Student: The target is a serine/threonine protein kinase from Streptomyces, perhaps only one domain of it.
Target sequence: MGFSLFHCRFGLSQIPKRFCALSKLRGGVRSLLRQKSAHSRHQWTALAPGREISILRQLTPEPHFSGTWERGTWGAQPWRFGNSLYDRWGHHRAGPEYPEPDLRDAAQCVAALAALHRKRWVHCDIQPAHLIMGSERTFLIDLALAQGGPVPDDVDFAYRGCLVHYEAPEIARSVLQTGFAIPTRESDIYALGASLMISATGKRHVQYPDDADRRDQRRAIADGPRQRVEIPGLLGSLLTAMMARLPRDRPTADDVSRELARVL
Starting nanobody, the binder: QVQLQESGGGLVQAGGSLRLSCAASGSKLGRSIDGWYRQAPGKQRELLASILGDKFTNYADSVKDRFTISRDNAKNTVYLQINSLKPEDTAVYYCNSIHYASGTRPASYWGQGTQVTVSS

Predicted complex (target, then binder):
């Protein structure tokens, strides 16, 4: 006997306990709201569920639900089944004896991004946890930062960078200088390359301490030395190109798809 | 190739106000991040405020209750309203515009600056 939470509303800690973890429902809905802090920066985390649903309604015909509550927004969306990219490629990180990552998995990730870019949207928050490896396709999730079409003013907020581990050099530099950045298809491609690399190897293209100040991490990303991509063959060559310092030197998602298709 | 021209600086008494303007030419501001900076003698240039498009703003803590950045897309101009001025606000004020285009490195343009002098 399954229980649907489509009518459940939840968000911040003040929502009634009966409106709980939608992420556990099979074939159901998912809430993406998390409360981080009570500062002014807290406002955009409260708006993120509402922002994401406004975007998802433009991208797919599937049912999406959203609303408000005392301290923010809530959203419900179809659950995507599968492991994250990071978990899917966990055995490649276990040692040198394992086979190279499956290029079909990489192709599915690239195809998901290509489809989004053909709709004139940029994801803006590509990371391994946001790539759900389904049985027949990869799903991009967590679209709260995405850019491309209209977003209602009452759920909108500025892009201020993504998780630094996947941030393109030009994005990191803009955030350091101005507090903002304008993401592009080329910054998404960089983030996808970084996501595939860390998922395959456990290592970042740019080295910095995990506990360093975020400004110092961004300086390293913007200006610091780069590690070679230590993945042999076509995948290593594609990841190197995707993470090129200059946006114009990066392939498009369609370019990467075509190169992968030639060997699959 | 964007040219930026600041105006509206000058001499003002403490407690007074000025409105600085940064007129852009050569390209529409469009997809840009625009900012106001200042540099006092012997000090490094500091960010005061930035604006993304015409609605999202960011302020340095030192000025956030006294300064207001805005943008008029029709006039292709960025403004800085500076109120409750103090002698320590005396500096050259610069505007900056960072322009984004697909496939290129973001381009950063600076004006030549406008002097603001606040007397006691």
């Amino acid at each position: 006997m399954g229980f649907s939470l489509f009518h459940c509303r939840f968000g911040l800690s003040q929502i009634p306990k009966r409106f709980c973890a939608l992420s556990k429902l099979r074939g159901g809905v998912r809430s993406l709201l998390r409360q981080k802090s009570a500062h002014s920066r807290h406002q955009w985390t409260a708006l993120a569920p509402g922002r994401e649903i406004s975007i998802l309604r433009q991208l797919t015909p599937e049912p999406h639900f959203s609303g408000t509550w005392e301290r923010g927004t809530w959203g419900a969306q179809p659950w995507r089944f599968g492991n994250s990219l990071y978990d899917r490629w966990g055995h490649h990180r276990a040692g040198p004896e394992y086979p190279e990552p499956d290029l079909r998995d990489a192709a599915q990730c690239v195809a998901a991004l290509a489809a989004l870019h053909r709709k004139r949207w940029v994801h803006c928050d590509i990371q391994p946890a946001h790539l759900i490896m389904g049985s027949e396709r990869t799903f991009l999730i967590d679209l709260a930062l995405a850019q491309g079409g209209p977003v209602p003013d009452d759920v909108d907020f500025a892009y201020r960078g993504c998780l630094v581990h996947y941030e393109a050099p030009e994005i990191a530099r803009s955030v350091l200088q101005t507090g903002f950045a304008i993401p592009t298809r080329e910054s998404d491609i960089y983030a996808l390359g970084a996501s595939l690399m860390i998922s395959a190897t456990g290592k970042r293209h740019v080295q910095y301490p995990d506990d360093a100040d975020r400004r110092d991490q961004r300086r390293a990303i913007a200006d610091g030395p780069r590690q070679r991509v230590e993945i042999p063959g076509l995948l290593g060559s594609l990841l190197t190109a995707m993470m090129a310092r200059l946006p114009r030197d990066r392939p498009t998602a369609d370019d990467v798809s075509r190169e992968l298709a030639r060997v699959l | 190739q964007v040219q930026l021209q600041e105006s509206g600086g000058g001499l003002v008494q403490a407690g007074g106000s000025l409105r600085l303007s940064c007129a852009a030419s050569g390209s529409k501001l469009g997809r840009s991040i625009d900012g106001w900076y200042r540099q006092a003698p012997g000090k490094q240039r500091e960010l005061l405020a930035s604006i993304l498009g015409d609605k999202f703003t960011n302020y340095a803590d030192s000025v956030k209750d006294r300064f207001t950045i805005s943008r008029d897309n029709a006039k292709n101009t960025v403004y800085l309203q500076i109120n409750s001025l103090k002698p320590e606000d005396t500096a050259v004020y610069y505007c900056n515009s960072i322009h984004y285009a697909s496939g290129t490195r973001p381009a950063s343009y600076w004006g030549q600056g406008t002097q603001v002098t606040v007397s006691s």
Everything said here about structure and binding is inferred by computation; none of it has been measured. Take the first mutant, Lys55Arg. Lys55 sits in CDR2 and forms salt bridges with the target's Asp153 and Asp156. If the starting design acquires this edit, which way would binding move?

Tutor: Probably nowhere; predicted binding stays flat, so the starting design remains the best design so far. Arg55 keeps the salt bridge with the target's Asp153, packs against it and adds a hydrogen bond to its backbone, but the bridge to Asp156 is gone. Likely reason: both side chains carry the positive charge that suits this acidic spot.

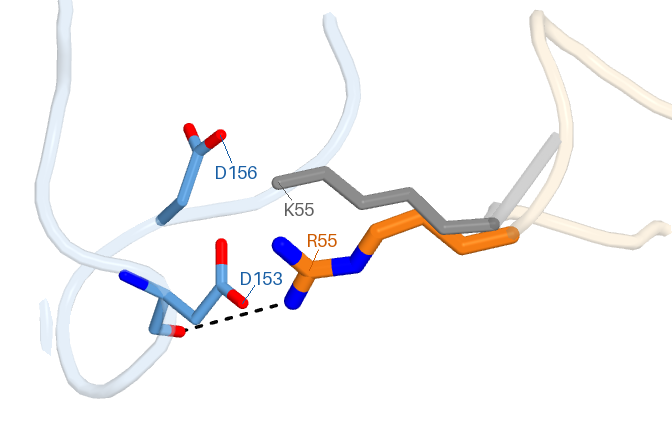
Close-up of Lys55Arg, with the old side chain in gray, the new one in orange and the target's Asp153 and Asp156 in blue. Here and below, any dashes link polar atoms that lie close in one sampled model; the text follows the consensus of the predictions, so the two can differ.

Student: The next mutant carries two edits, Ile51Asp in CDR2 and Asn96Gly in CDR3. Ile51 only grazes the target's Phe180, and Asn96 only grazes its Gln177. What's the likely effect?

Tutor: Likely a large loss in binding, so the best design so far is unchanged. The modelling no longer settles on a trustworthy placement for this mutant, so there are no new contacts to read. A negative charge beside the target's greasy Phe180 is a plausible problem, but the two edits came together and can't be separated.

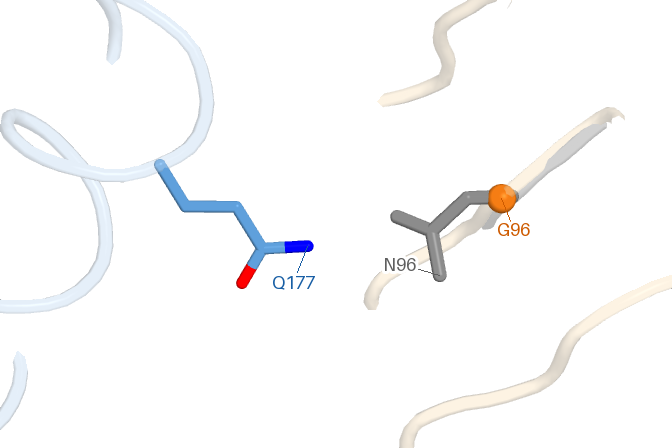
Close-up of Asn96Gly, with the mutant laid onto the earlier design's pose and the target's Gln177 drawn.

Student: Now Ile33Asp in CDR1 with Arg105Ile in CDR3. Ile33 packs against the target's Thr178, Phe180, Ala181 and Ile182, while Arg105 lightly touches Leu246. Statement: this pair would impair recognition of the target. True?

Tutor: True; recognition is predicted to be badly impaired, and the best design so far stays put. Again the model finds no dependable pose. Asp33 would place a charge in a mostly nonpolar patch, which probably hurts, though the change at 105 may contribute.

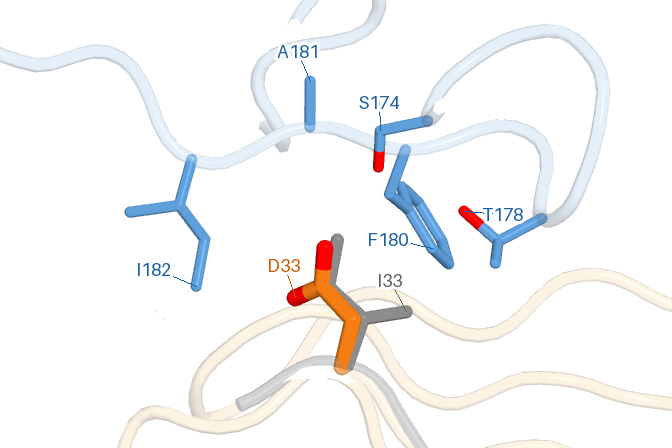
Close-up of Ile33Asp, with the mutant laid onto the earlier design's pose and the target's Ser174, Thr178, Phe180, Ala181 and Ile182 drawn.

Student: Next, Leu52Tyr in CDR2 plus His99Arg in CDR3. Leu52 packs on the target's Phe180 and Ile182; His99 has no lasting contact with the target. Which direction would binding move?

Tutor: Upward, most likely, and this mutant becomes the best design so far. Tyr52 packs on the target's Ala158 and Phe180, while Arg99 merely brushes Ile182. Elsewhere, the binder's Arg105 now packs on the target's Glu186 and Arg248, and Pro106 on Ile182. In exchange, Lys55 and Phe56 lose contacts with Asp156, and Tyr100 loses its hydrogen bond to Ser174. An aromatic ring suits Phe180, but the gain belongs to the pair.

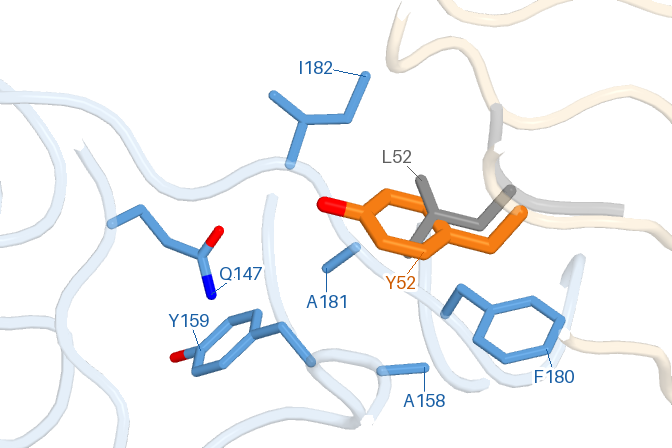
Close-up of Leu52Tyr, with the target's Gln147, Ala158, Tyr159, Phe180, Ala181 and Ile182 drawn.

Student: Back to position 33, with a single edit, Ile33Ser. Ile33 still packs on the target's Thr178, Phe180, Ala181 and Ile182. What's the likely effect?

Tutor: Likely a large loss in binding; the best design so far is kept. No reliable pose emerges. With nothing else changed, the loss traces to this position: serine is small and polar, so it probably can't replace isoleucine's greasy bulk against those target residues.

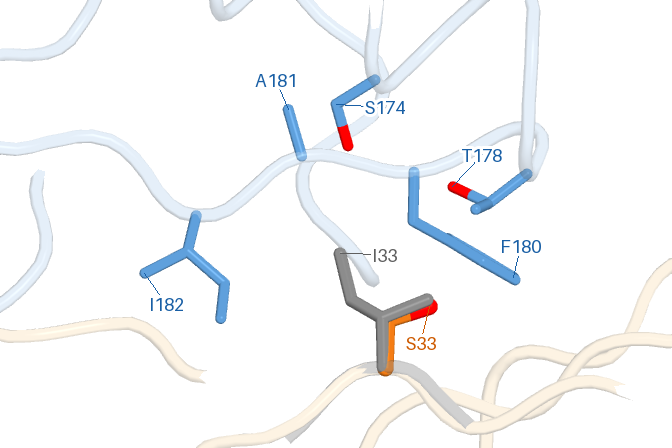
Close-up of Ile33Ser, with the mutant laid onto the earlier design's pose and the target's Ser174, Thr178, Phe180, Ala181 and Ile182 drawn.

Student: Two CDR2 edits now, Ile51Arg and Phe56Trp. Ile51 grazes the target's Phe180; Phe56 packs on its Phe157, Ala158 and Phe180. Statement: the pair would impair recognition. True?

Tutor: True, and by a wide margin in the predictions, so the mutant is not carried forward. Yet Arg51 still grazes Phe180, and Trp56 keeps all of Phe56's contacts and adds Asp156. Elsewhere, Asn58 loses its hydrogen bond to the backbone of the target's Thr178, while Lys55 regains a salt bridge with Asp156. These contacts don't explain so large a drop, nor which edit causes it.

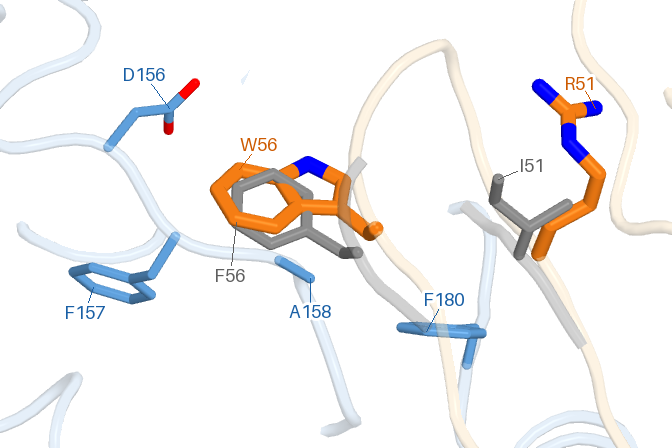
Close-up of Phe56Trp and Ile51Arg, with the target's Asp156, Phe157, Ala158 and Phe180 drawn.

Student: Suppose the best design so far acquires Ile33Trp and Arg105Asp. Ile33 has the contacts we listed before. Arg105 packs on the target's Glu186, Pro247 and Arg248, with its positive charge close to that of Arg248. Which way does binding go?

Tutor: Probably nowhere; it is predicted to stay about level, and the best design so far stands. The binder shifts on the target. Trp33 packs on Ala158 and Phe180, and Asp105 forms a salt bridge with the target's Arg185. Tyr52 gains contacts with Asp156 and Phe157, but Tyr37 and Ser50 lose their hydrogen bonds to the backbones of Gln177 and Thr178. Gains and losses may roughly cancel.

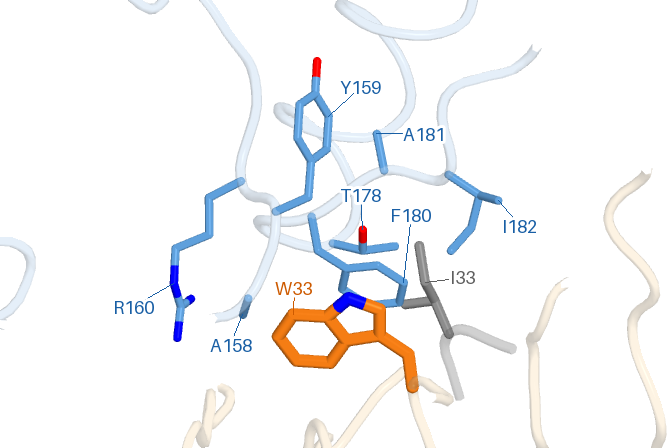
Close-up of Ile33Trp, with the target's Ala158, Tyr159, Arg160, Thr178, Phe180, Ala181 and Ile182 drawn.

Student: Then Ser50Thr in CDR2 with Arg99Ser in CDR3. Ser50 hydrogen-bonds to the backbone of the target's Thr178 and packs on Thr178 and Phe180. Arg99 only brushes Ile182. What's the likely effect?

Tutor: Likely a loss in binding, so the earlier design is retained. Both new residues keep the contacts of the old ones. The modelled losses lie elsewhere: Tyr37's hydrogen bond to the backbone of Gln177, Leu47's packing on Thr178 and Lys55's salt bridge with Asp153. Those fit a weaker interface, but they don't show which edit is responsible.

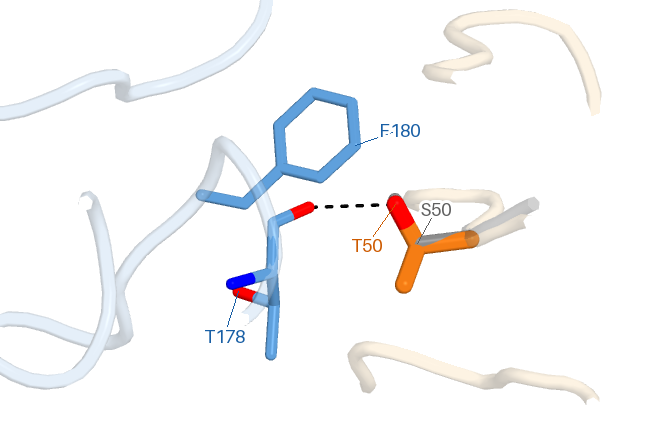
Close-up of Ser50Thr, with the target's Thr178 and Phe180 drawn.

Student: Another single edit at 33, Ile33Thr, starting from the same isoleucine packed on the target's Thr178, Phe180, Ala181 and Ile182. Statement: it would impair recognition. True?

Tutor: True; recognition is predicted to be badly impaired, and the best design so far remains. No pose can be trusted. Threonine is smaller than isoleucine and carries a polar hydroxyl, which probably suits this greasy patch poorly.

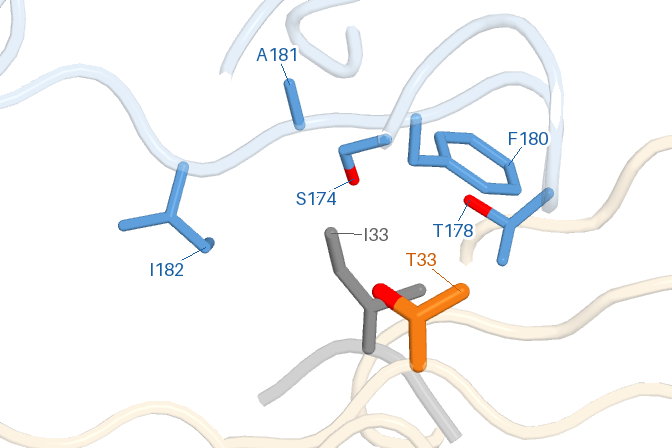
Close-up of Ile33Thr, with the mutant laid onto the earlier design's pose and the target's Ser174, Thr178, Phe180, Ala181 and Ile182 drawn.

Student: Lys55Arg returns, now with Thr57Phe, also in CDR2. In the best design so far, Lys55 has a salt bridge with the target's Asp153 alone, and Thr57 lightly touches Arg160 and Phe180. Which direction?

Tutor: Upward, most likely, and this mutant becomes the best design so far. Arg55 keeps the salt bridge with Asp153, packs on it and hydrogen-bonds to its backbone. Phe57 still makes only light contact with Arg160 and Phe180. Arginine's larger charged group may hold Asp153 better, but Lys55Arg alone was flat on the starting design, so the credit stays with the pair.

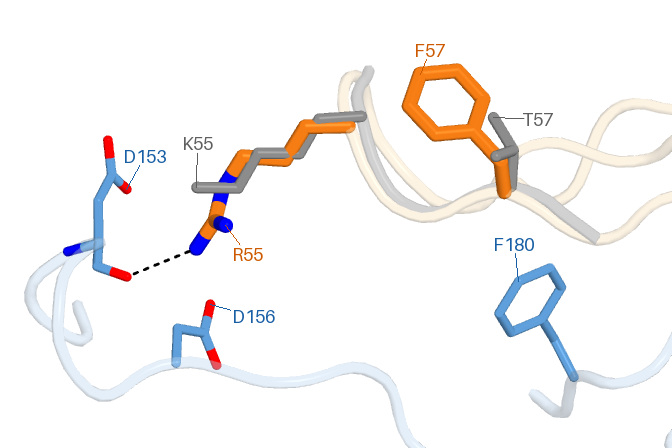
Close-up of Lys55Arg and Thr57Phe, with the target's Asp153, Asp156 and Phe180 drawn.

Student: Now Arg55Asn and Phe56Tyr. Arg55 holds Asp153 as you just described, and Phe56 packs on the target's Phe157, Ala158 and Phe180. What's the likely effect?

Tutor: Likely a large loss in binding, so neither edit is kept. Asn55 has no lasting contact with the target. Tyr56 keeps the packing and even adds a hydrogen bond to the backbone of Asp156. Losing the positive charge opposite Asp153 is the likelier cause, though the edits weren't tried apart.

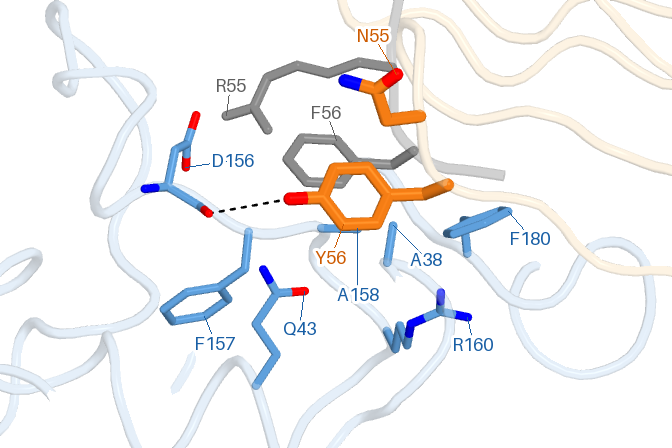
Close-up of Phe56Tyr and Arg55Asn, with the target's Ala38, Gln43, Asp156, Phe157, Ala158, Arg160 and Phe180 drawn.

Student: Two CDR1 edits, Arg31Asn and Ser32Leu. Arg31 forms a salt bridge with the target's Asp156 but also sits near the like charge of the target's Arg51. Ser32 brushes Ile182. Statement: the pair would impair recognition. True?

Tutor: True; recognition is predicted to suffer, and the best design so far stays. Neither Asn31 nor Leu32 settles into a steady contact with the target. That fits a loss, but the two positions can't be told apart.

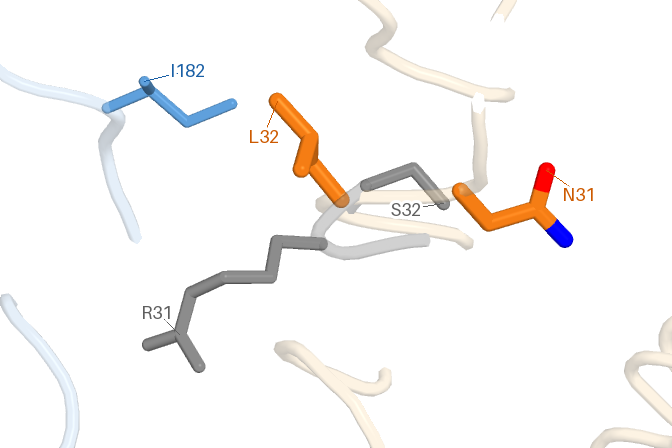
Close-up of Arg31Asn and Ser32Leu, with the old binder laid onto the new pose and the target's Ile182 drawn.

Student: What if Arg31 becomes leucine instead, as the single edit Arg31Leu? The old residue has the same salt bridge with Asp156 and the same nearby Arg51. Which way would binding move?

Tutor: Upward, most likely, making this the best design so far. Leu31 gives up the salt bridge and packs on the target's Ile182. Tyr52 also gains a hydrogen bond to Gln147 and packing on Tyr159. A greasy side chain probably suits Ile182, and here the edit stands alone.

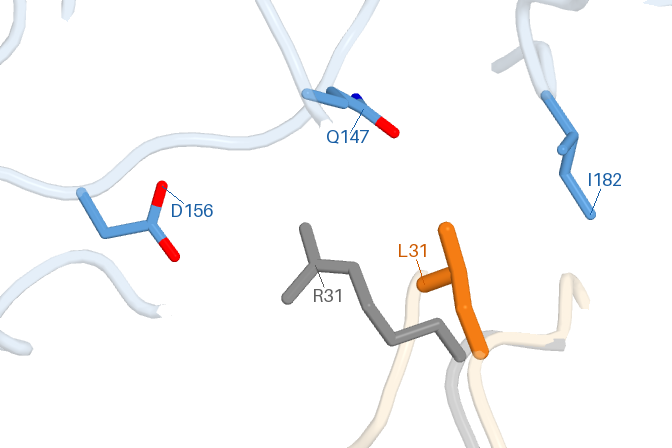
Close-up of Arg31Leu, with the target's Gln147, Asp156 and Ile182 drawn.

Student: Next, Asn58Leu in CDR2 with Pro106His in CDR3. Asn58 hydrogen-bonds to the backbone of the target's Thr178 and packs on Phe180; Pro106 packs on Ile182 and Thr184. What's the likely effect?

Tutor: Likely a loss in binding; the best design so far holds. Leu58 packs on the target's Arg160, Gly179 and Phe180, but can't make the hydrogen bond through its side chain. His106 only grazes Glu170 and Ile182. Tyr52 also loses Gln147, and Arg105 loses its packing on Arg248. The missing polar contact at 58 may matter, but the pair shares the blame.

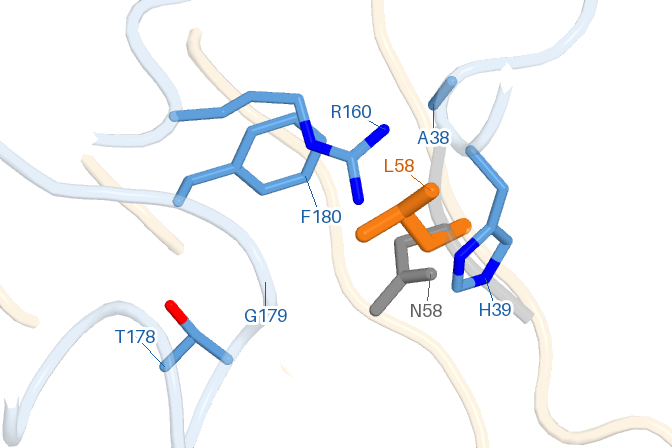
Close-up of Asn58Leu, with the target's Ala38, His39, Arg160, Thr178, Gly179 and Phe180 drawn.

Student: Ser32Asp in CDR1 and Phe56Met in CDR2. Ser32 brushes the target's Ile182, and Phe56 packs on Phe157, Ala158 and Phe180. Statement: these edits would impair recognition. True?

Tutor: True, severely so in the predictions, and the mutant is dropped. It has no dependable pose. Methionine is greasy but lacks phenylalanine's aromatic ring, which may matter here; the new charge at 32 could equally be at fault.

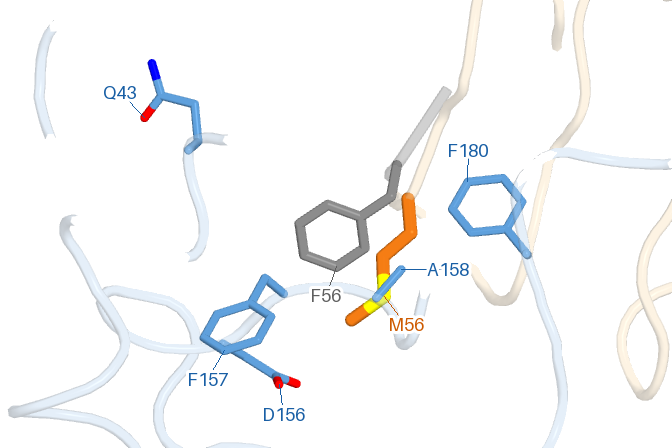
Close-up of Phe56Met, with the target's Gln43, Asp156, Phe157, Ala158 and Phe180 drawn.

Student: Now Tyr52Phe with Phe56Leu, both in CDR2. Tyr52 hydrogen-bonds to the target's Gln147 and packs on Ala158, Tyr159 and Phe180; Phe56 has its usual three partners. Which direction?

Tutor: Downward, most likely, and by a lot; the best design so far is unchanged. The model can't place this mutant reliably. Phe52 has no hydroxyl to bond with Gln147, and Leu56 has no aromatic ring. Either loss could contribute.

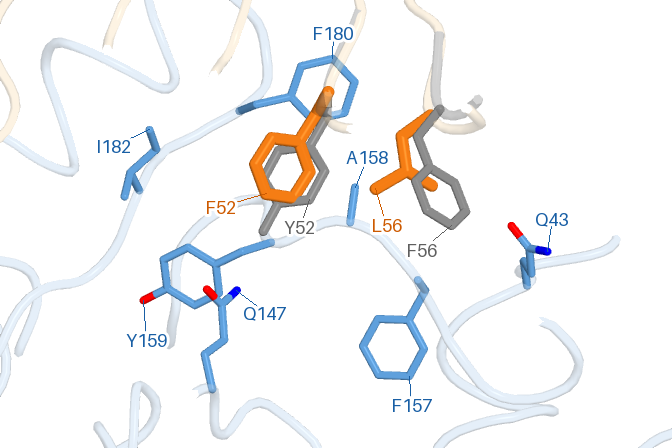
Close-up of Tyr52Phe and Phe56Leu, with the mutant laid onto the earlier design's pose and the target's Gln43, Gln147, Phe157, Ala158, Tyr159, Phe180 and Ile182 drawn.

Student: And Phe56His with Tyr100Phe in CDR3? Phe56 packs on the target's Phe157, Ala158 and Phe180, and Tyr100 packs on Ile182. What's the likely effect?

Tutor: Likely a large loss in binding, so the best design so far is kept. Once more there is no trustworthy pose. Histidine is more polar than phenylalanine, a probable handicap among greasy neighbors, but Tyr100Phe can't be cleared.

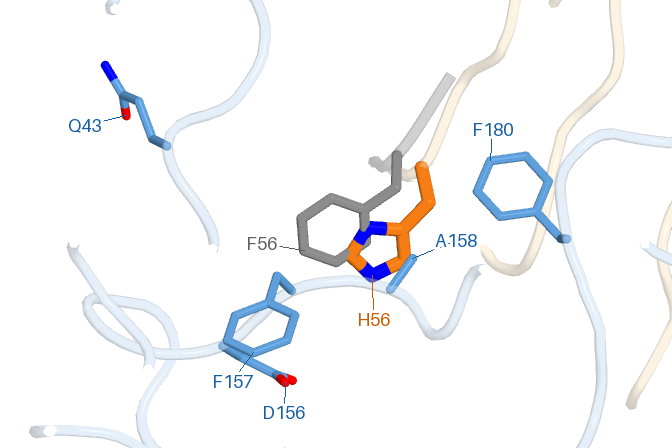
Close-up of Phe56His, with the target's Gln43, Asp156, Phe157, Ala158 and Phe180 drawn.

Student: Which design is the best overall, then?

Tutor: The Arg31Leu mutant, which also carries Leu52Tyr, Lys55Arg, Thr57Phe and His99Arg. It is predicted to bind far better than the starting design.
Final sequence: QVQLQESGGGLVQAGGSLRLSCAASGSKLGLSIDGWYRQAPGKQRELLASIYGDRFFNYADSVKDRFTISRDNAKNTVYLQINSLKPEDTAVYYCNSIRYASGTRPASYWGQGTQVTVSS

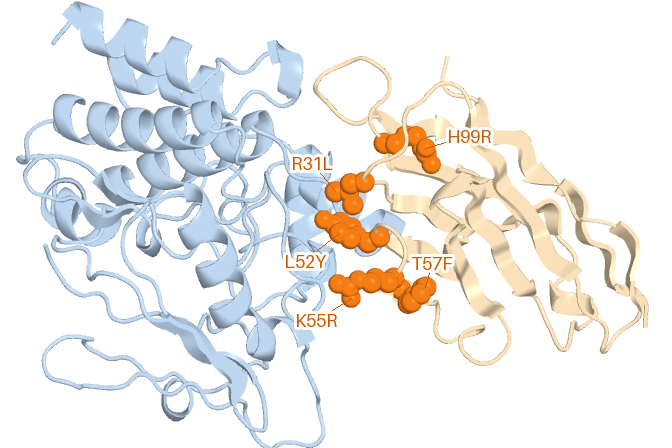
The whole final complex, with the target in pale blue, the binder in pale orange and the side chains that differ from the start as orange spheres.

Student: What does this target want from a binder?

Tutor: The predictions favor a greasy core ringed by a few polar anchors. At 33, keep isoleucine against the target's Phe180 and Ile182: serine and threonine each fail alone, and aspartate fails in a pair. Tryptophan, also in a pair, breaks even. At 56, keep phenylalanine. Every pair that replaced it fares far worse, though no edit there was tested alone. At 31, leucine against Ile182 is the clearest single gain.

At 55, favor a positive charge, preferably arginine, facing the target's Asp153. At 52, tyrosine looks good, with its ring near Phe180 and its hydroxyl able to reach Gln147, but its evidence comes from pairs. Small polar residues at 50 and 58 hydrogen-bond to the backbone of Thr178; pairs that changed either one do worse, even though threonine at 50 keeps that bond.

Avoid small polar or acidic residues at 33 and the loss of positive charge at 55. More tentatively, avoid charges at 51, beside Phe180: both charged versions sat in pairs that fell sharply.